# Fitting a nanobody to a tautomerase family protein

The site on this tautomerase family protein from Polynucleobacter paneuropaeus poses a mixed chemical problem. Aromatic rings, a proline and a leucine lie among lysines, aspartates, glutamines and an arginine, so a binder has to cover nonpolar surface while accommodating the polar groups around it. All structures and binding outcomes here come from prediction, and none from experiment.

Target sequence: MPFVRIDLSKKYPDGFAQQVGDIIYGAMRQHFNVPEDDKFQIITKHDADELVIPKSYLGIEYSEDIIFIQATISEGRSTQMKKSLYQAICDGLVEKLKVRPQDILINLVEVNKENWSFGHGVMHYAPKDQ

Starting nanobody: QVQLVESGGGLVQAGASLRLSCAASGSIDSSGYNVMGWYRQAPGKQRELVAAIALNIGQTNYADSVKGRFTISRDRAKNMVYLQMNSLKPEDTAVYYCNFLSVSRTGSYESWGQGTQVTVSS

The predicted pose of the binder on its target:
């Protein structure tokens, strides 16, 4: 189960943020084998002074319309699966929403399966003796 | 849904300028995420993005091959966009298509113009 945070500008009209979330979820379905209905997202719209970035980084020029995407995932996905996910999210946002590819910043946070509790204070992904 | 009317194409010499215009009409949700822009297709090539602008927020996107030479601008009140094409080169020869994207809570759609020929002679 990926837990995704999406942070973007308030300047984007209604409907945009939902589509961003849907594109990210679709990419995770395809490339991370995320089950249907495993969509857990926090979407936060920000004033300009709440999104702080350099003008450029590693030769990438950002705009005020940057989209920050942080996904917390369980361990175990390969390097190639992660590369495919980054590309699928970027391509989907560019193709379907005409977003600048430079404005798509993705971070993955891998955690042990023990680090999940979905309610009732239970460790739902408790490891079995394997 | 949305009809697009393009104008401004033609035959010019290398180094010249042209200005393309595109007007969108029909049912347009002005509160939605609406992007207008230009794609082009040269003979034997795939259609490619040239320039686009998000009408609500003004964000622009350009193909690398046209940066510094082409400028997209908008008239948000009229749902029009303009493409100023400077320092034209023979490789800019193509049919230029206006494109409209609308995104709302219930879904998205795209519309395409019929295209306008731009020919740049050496």
């Amino acid at each position: 189960m990926p837990f995704v945070r999406i942070d973007l500008s308030k300047k984007y009209p209604d409907g945009f943020a939902q589509q961003v979330g849907d594109i990210i979820y679709g990419a995770m379905r395809q490339h991370f084998n995320v089950p249907e209905d495993d969509k857990f997202q926090i979407i936060t719209k920000h004033d300009a002074d709440e999104l702080v970035i350099p003008k450029s980084y590693l030769g990438i020029e950002y705009s005020e319309d940057i989209i920050f995407i942080q996904a917390t995932i369980s361990e175990g996905r390969s390097t190639q699966m992660k590369k495919s996910l980054y590309q699928a999210i970027c391509d989907g946002l560019v193709e379907k929403l005409k977003v600048r590819p430079q404005d798509i910043l993705i971070n993955l946070v891998e955690v042990n399966k023990e680090n999940w509790s979905f309610g009732h204070g239970v460790m739902h992904y408790a490891p079995k003796d394997q | 849904q949305v009809q697009l009317v393009e104008s401004g194409g033609g035959l010019v010499q290398a180094g010249a300028s042209l200005r393309l215009s595109c007007a969108a009409s029909g049912s347009i949700d002005s509160s939605g995420y609406n992007v207008m822009g230009w794609y082009r297709q040269a003979p034997g090539k795939q259609r490619e993005l040239v320039a686009a602008i998000a009408l609500n927020i003004g964000q622009t996107n350009y193909a690398d091959s046209v940066k510094g030479r082409f400028t997209i601008s908008r008239d948000r009140a009229k749902n029009m966009v303009y493409l100023q094409m400077n320092s034209l080169k023979p490789e800019d020869t193509a049919v230029y298509y206006c494109n409209f994207l609308s995104v709302s809570r219930t879904g998205s759609y795209e519309s395409w113009g019929q295209g306008t020929q731009v020919t740049v002679s050496s």

Numbering runs sequentially along each chain, without a standard antibody scheme. At the outset, the binder's CDR1 lies against target Pro13, Phe16 and Leu97, its CDR2 stretches from target Lys11 to Arg100, and its CDR3 reaches target Asp14, Gln19 and Lys98. Every replacement is in the binder, and each mutant is made from and compared with the best design so far, the incumbent.

## Arginine 105 to valine

According to the model, arginine 105 to valine probably leaves affinity about the same. In CDR3, arginine forms a salt bridge with target Asp14, whereas valine merely rests against it, and binder Val103 loses touch with target Leu97. The salt bridge by itself seems worth little here. The starting design remains the incumbent.

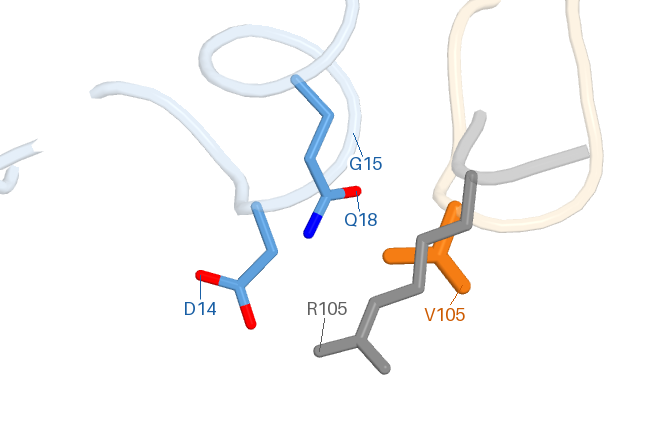
Arginine 105 to valine beside Asp14, Gly15 and Gln18, with the old side chain gray, the new one orange and target residues blue. Dashes in these pictures mark polar contacts in a single prediction; a bond that most other predictions lack is treated as absent in the text.

## Isoleucine 57 to leucine

Isoleucine 57 to leucine appears to compromise predicted binding severely. This CDR2 isoleucine lies against target Lys11 and Tyr12, and the model cannot place the mutant reliably. The two residues are isomers, so the position of the branch may matter more than hydrophobicity alone. Isoleucine stays.

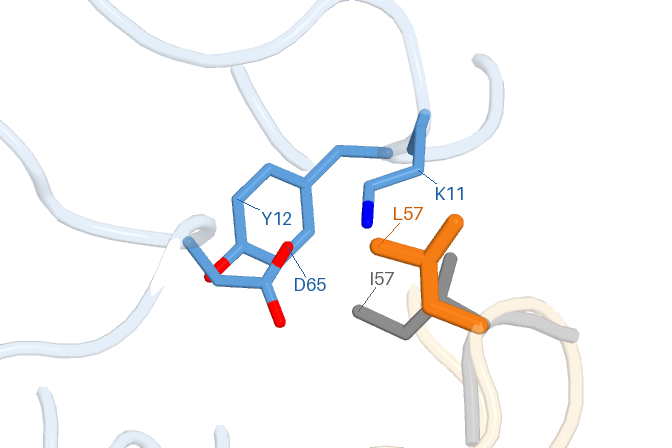
Isoleucine 57 to leucine, laid onto the earlier pose, near target Lys11, Tyr12 and Asp65.

## Serine 31 to lysine, valine 35 to phenylalanine

For serine 31 to lysine with valine 35 to phenylalanine, computed binding is far lower. In CDR1, Ser31 only grazes target Pro13, while Val35 sits against target Lys98. No dependable complex emerges. A ring may crowd the lysine, but the added charge could also be responsible, and both replacements are dropped.

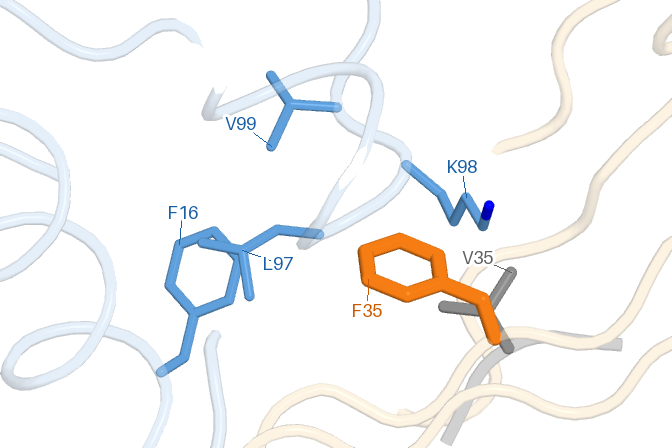
Valine 35 to phenylalanine, laid onto the earlier pose, near target Phe16, Leu97 and Lys98.

## Tyrosine 33 to glutamate

Predicted binding with tyrosine 33 to glutamate worsens sharply. This CDR1 tyrosine nestles among target Tyr12, Pro13, Phe16 and Leu97 and hydrogen-bonds to the Leu97 backbone. Glutamate leaves the binding mode unresolved, plausibly because it removes the ring and offers a charge to a largely nonpolar patch. Tyrosine is retained.

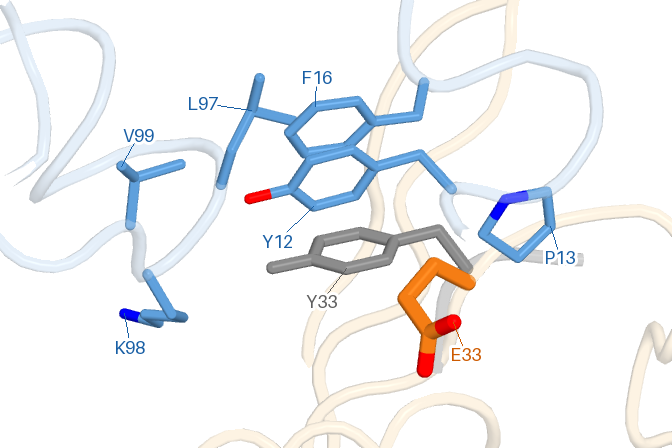
Tyrosine 33 to glutamate, laid onto the earlier pose, among target Tyr12, Pro13, Phe16 and Leu97.

## Tyrosine 33 to arginine, isoleucine 57 to valine

Put simply, tyrosine 33 to arginine with isoleucine 57 to valine is expected to make the binder stick far less tightly. Arginine brings the opposite charge to the same patch, and valine shortens the side chain facing target Lys11 and Tyr12. Either could explain why the model finds no convincing fit, and neither is kept.

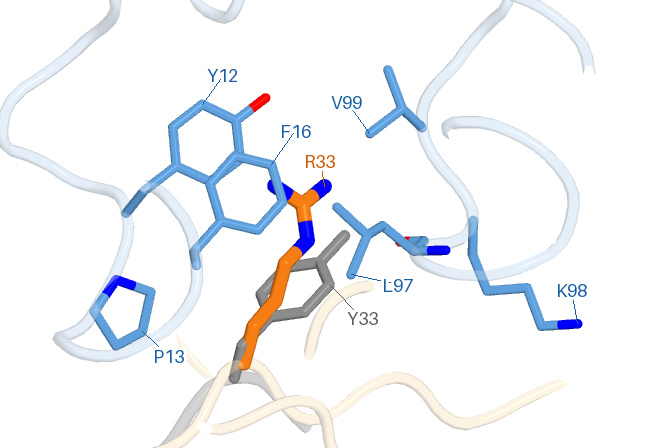
Tyrosine 33 to arginine, laid onto the earlier pose, among target Tyr12, Pro13, Phe16 and Leu97.

## Tyrosine 33 to phenylalanine, asparagine 61 to alanine

The modelled effect of tyrosine 33 to phenylalanine with asparagine 61 to alanine is strongly unfavorable. Phenylalanine preserves the ring but lacks the hydroxyl that can bond to the backbone of target Leu97. Alanine trims a CDR2 residue that leans on target Arg100. The mutant's placement is uncertain and the two effects cannot be separated, so the incumbent stands.

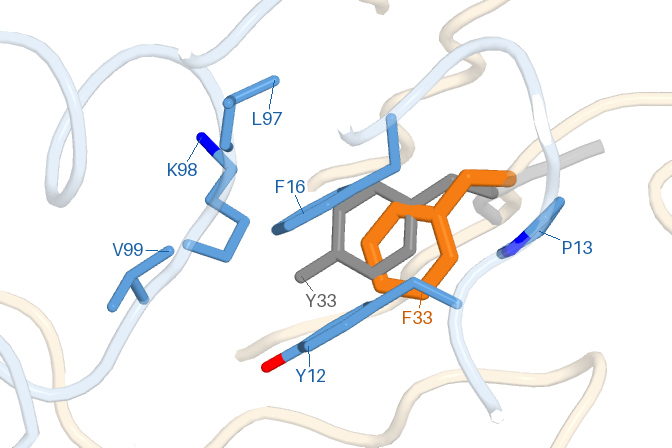
Tyrosine 33 to phenylalanine among target Tyr12, Pro13, Phe16 and Leu97.

## Glycine 32 to leucine

By the model's account, glycine 32 to leucine probably raises affinity. The CDR1 glycine hardly reaches target Pro13, and leucine only brushes Pro13 and Asp14. The clearer change is in CDR3, where the backbones of binder Ser104 and Arg105 gain hydrogen bonds to target Gln19. Replacing a flexible glycine may help the loops settle against the target. This mutant becomes the incumbent.

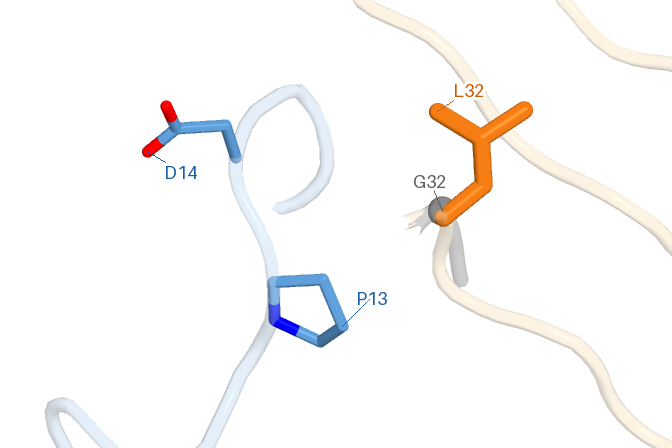
Glycine 32 to leucine beside target Pro13 and Asp14.

## Glutamine 59 to tyrosine

Glutamine 59 to tyrosine appears to weaken modelled binding greatly. In CDR2, the glutamine hydrogen-bonds to target Ser63 and lies against Asp65 and Arg100. With tyrosine the model settles on no clear arrangement. A rigid ring may be harder to accommodate among these polar groups, at least with its present neighbors. Glutamine stays.

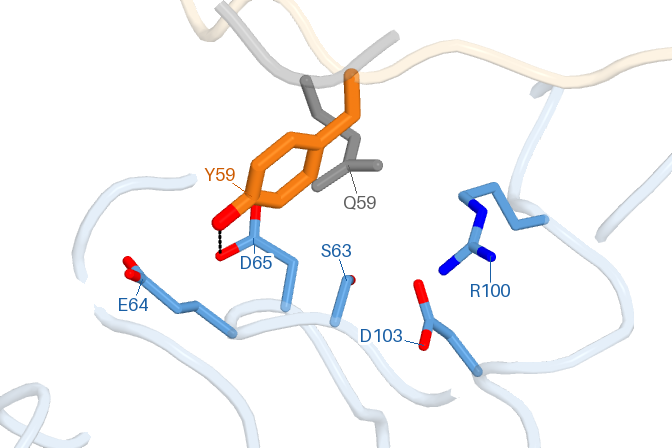
Glutamine 59 to tyrosine near target Ser63, Asp65 and Arg100.

## Glutamine 59 to tyrosine, threonine 60 to leucine

For glutamine 59 to tyrosine with threonine 60 to leucine, predicted binding is roughly steady. Tyrosine touches target Asp65 but gives up Ser63 and Arg100, and binder Asn56 leaves target Pro13. Leucine, like threonine, only skims target Arg100. Comparison with the previous mutant suggests that Leu60 makes the tyrosine tolerable, though the contacts do not show how. The incumbent is unchanged.

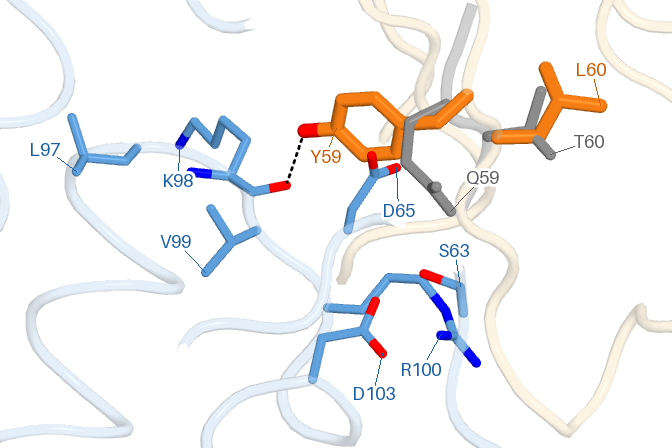
Glutamine 59 to tyrosine and threonine 60 to leucine near target Ser63, Asp65 and Arg100.

## Threonine 60 to serine, leucine 101 to tyrosine

Computed binding with threonine 60 to serine and leucine 101 to tyrosine falls steeply. Thr60 is marginal to the interface, whereas Leu101 in CDR3 starts out against target Leu97 and Lys98. The mutant cannot be positioned with any certainty. Crowding by the larger ring is a reasonable guess, but serine is not tested alone. Neither carries forward.

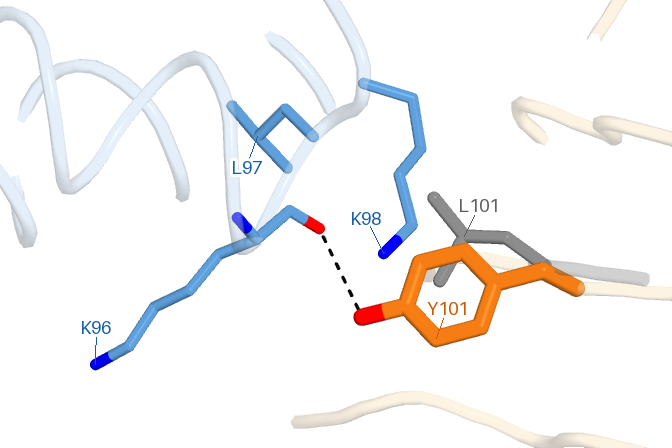
Leucine 101 to tyrosine beside target Lys96, Leu97 and Lys98.

## Tyrosine 33 to phenylalanine, isoleucine 57 to proline

With tyrosine 33 to phenylalanine and isoleucine 57 to proline, the binder is predicted to hold on much less tightly. The hydroxyl facing the backbone of target Leu97 goes again, and proline constrains CDR2 where isoleucine meets target Lys11 and Tyr12. No trustworthy complex results, and the pair is discarded. Since Phe33 has a companion both times, the hydroxyl's own worth is unsettled.

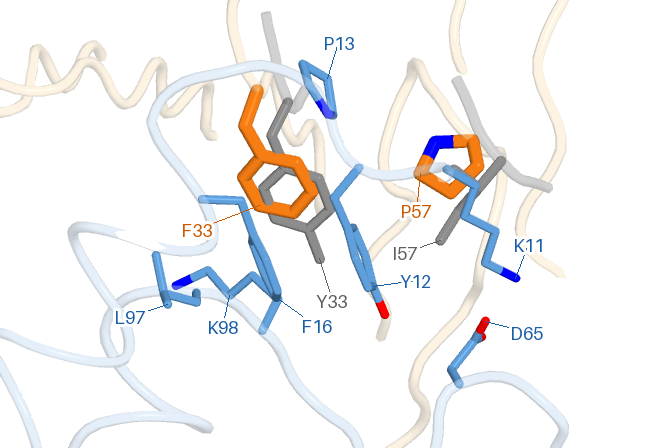
Tyrosine 33 to phenylalanine and isoleucine 57 to proline near target Lys11, Tyr12, Phe16 and Leu97.

## Leucine 32 to valine, glutamate 110 to tryptophan

Leucine 32 to valine with glutamate 110 to tryptophan is computed to be highly unfavorable for binding. Valine shortens the residue skirting target Pro13 and Asp14, while tryptophan puts a bulky, neutral ring where CDR3 has a salt bridge to target Lys98. The model cannot orient this mutant convincingly, and either replacement may be the cause. Both are set aside.

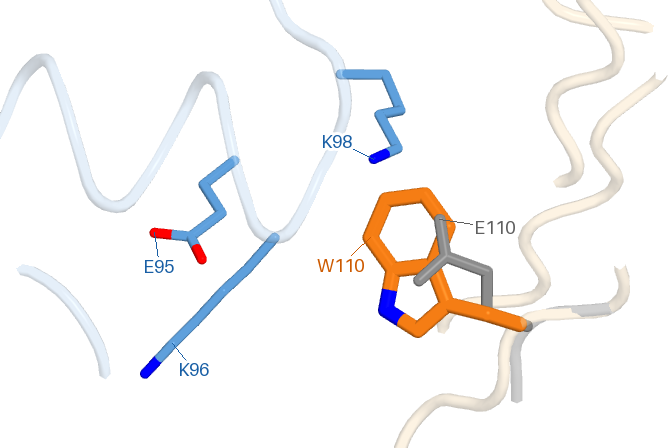
Glutamate 110 to tryptophan, laid onto the earlier pose, near target Glu95, Lys96 and Lys98.

## Arginine 105 to tyrosine

In the model, arginine 105 to tyrosine probably lowers affinity. Tyrosine keeps the arginine's contact with target Asp14, Gly15 and Gln18 and its backbone bond to Gln19, but loses the Asp14 salt bridge and a hydrogen bond to Gln18. Valine was tolerated when arginine had only the salt bridge, so its polar contacts may count for more in this incumbent. Arginine stays.

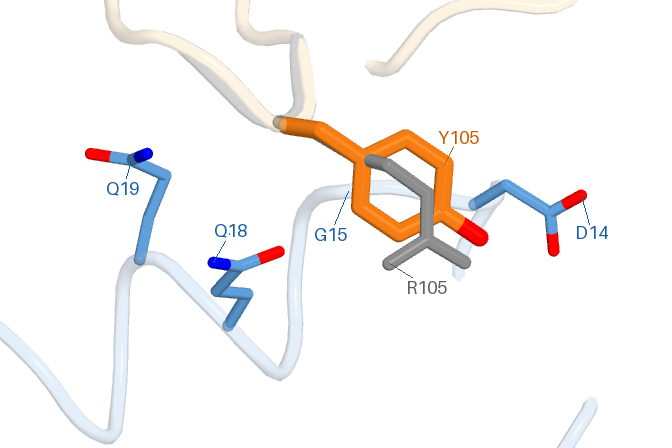
Arginine 105 to tyrosine beside target Asp14, Gly15, Gln18 and Gln19.

## Glutamate 110 to lysine

Glutamate 110 to lysine appears to damage predicted binding badly. The salt-bridge partner of target Lys98 becomes another positive charge, and the model offers no credible placement. Repulsion between the lysines is a likely contributor, beyond the loss of the bridge itself. Glutamate is retained.

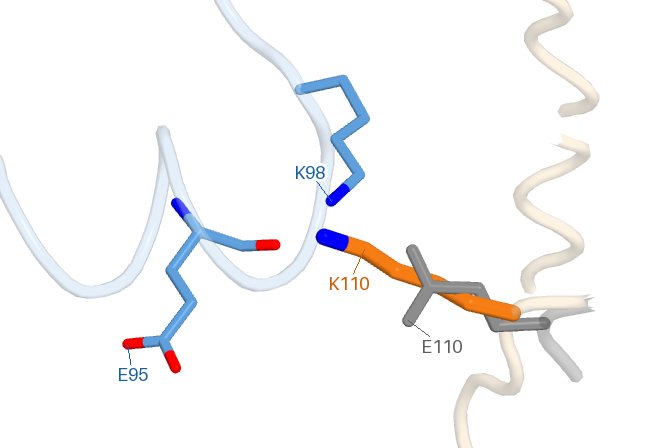
Glutamate 110 to lysine, laid onto the earlier pose, near target Glu95 and Lys98.

## Serine 31 to threonine, asparagine 99 to aspartate

For serine 31 to threonine with asparagine 99 to aspartate, modelled binding is higher. Threonine lightly touches target Asp14 as well as Pro13, and CDR3 residue 99 stays at the fringe of target Lys98. A negative charge near that lysine could help, but the contacts explain little and neither replacement can claim the gain alone. Both enter the new incumbent.

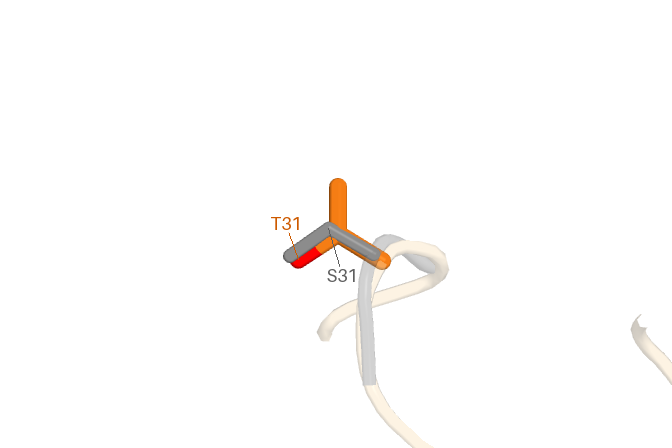
Serine 31 to threonine, with no target residue close enough to be drawn.

## Glycine 107 to threonine

Predicted binding with glycine 107 to threonine more or less holds. Both residues make only glancing contact from CDR3 with target Gln19. Elsewhere, binder Gln59 gains a hydrogen bond to target Asp65 and binder Arg105 comes away from target Gly15, changes that may offset each other. Glycine stays.

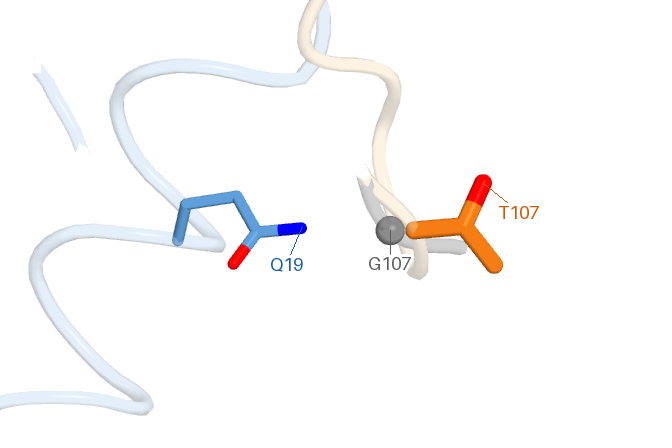
Glycine 107 to threonine near target Gln19.

## Serine 104 to glycine, arginine 105 to phenylalanine

Serine 104 to glycine with arginine 105 to phenylalanine is expected to loosen the binder's grip. Glycine preserves serine's backbone bond to target Gln19. Phenylalanine lies across target Asp14, Gly15 and Gln18, but both the salt bridge and the backbone bond from position 105 to Gln19 disappear. This echoes the tyrosine mutant, although glycine's flexibility may contribute. The incumbent stands.

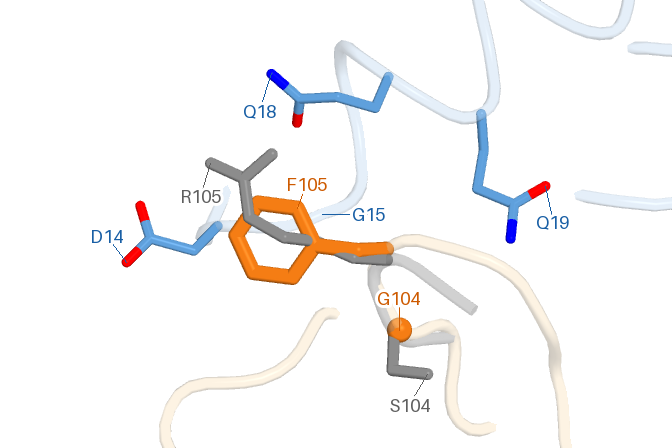
Serine 104 to glycine and arginine 105 to phenylalanine beside target Asp14, Gly15, Gln18 and Gln19.

## Asparagine 61 to leucine, threonine 106 to serine

The predicted effect of asparagine 61 to leucine with threonine 106 to serine is favorable. Where asparagine contacts only target Arg100, leucine also reaches Lys98, and the aliphatic stems of both could suit a nonpolar partner. Position 106 in CDR3 stays at the edge of target Gln19. Binder Gln59 gains a hydrogen bond to target Asp65, while binder Glu110 loses its salt bridge to Lys98, so that bridge seems dispensable. The replacements share the credit and both are kept.

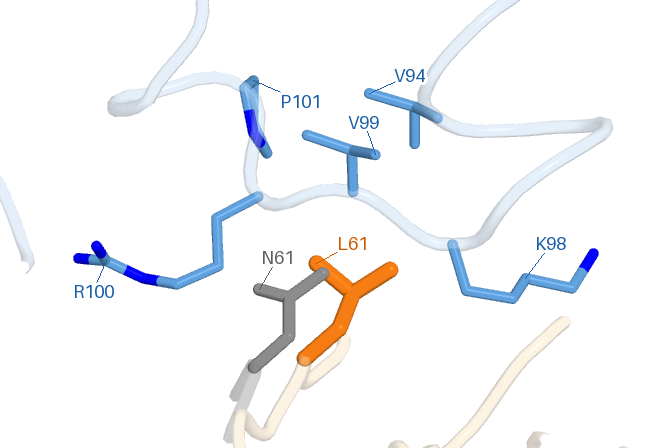
Asparagine 61 to leucine beside target Lys98, Val99 and Arg100.

## The resulting design

That last mutant is the best overall, carrying Thr31, Leu32, Leu61, Asp99 and Ser106. Its predicted binding is far better than that of the starting design, though the model is only moderately sure of the interface.

Final nanobody: QVQLVESGGGLVQAGASLRLSCAASGSIDSTLYNVMGWYRQAPGKQRELVAAIALNIGQTLYADSVKGRFTISRDRAKNMVYLQMNSLKPEDTAVYYCDFLSVSRSGSYESWGQGTQVTVSS

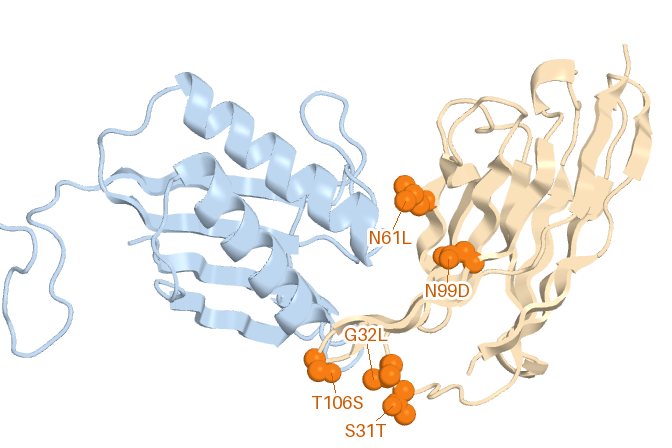
The final complex, with the target pale blue, the binder pale orange and side chains that differ from the start as orange spheres.

## What this target wants

The predictions favor keeping binder Tyr33 in the patch formed by target Tyr12, Pro13, Phe16 and Leu97, with binder Ile57 against target Lys11 and Tyr12. Every mutant altering either position fares far worse, even the simple exchange of isoleucine for leucine.

Around target Lys98, they favor aliphatic side chains, as in binder Val35, Ala52, Leu61 and Leu101, with a hydrogen bond from framework Tyr39. Lysine at binder position 110 is one to avoid, and new aromatic rings at 35, 101 or 110 are suspect, though each is tested only in a pair.

At the polar margins, the model prefers binder Gln59 bonding to target Ser63 and Asp65, and the backbone of binder residues 104 and 105 bonding to target Gln19. It favors arginine over a ring at 105, facing target Asp14 and Gln18, despite the nearby positive charge of target Lys45. Finally, it favors leucine over glycine at binder position 32, a reminder that a residue with little direct contact can still improve the predicted fit.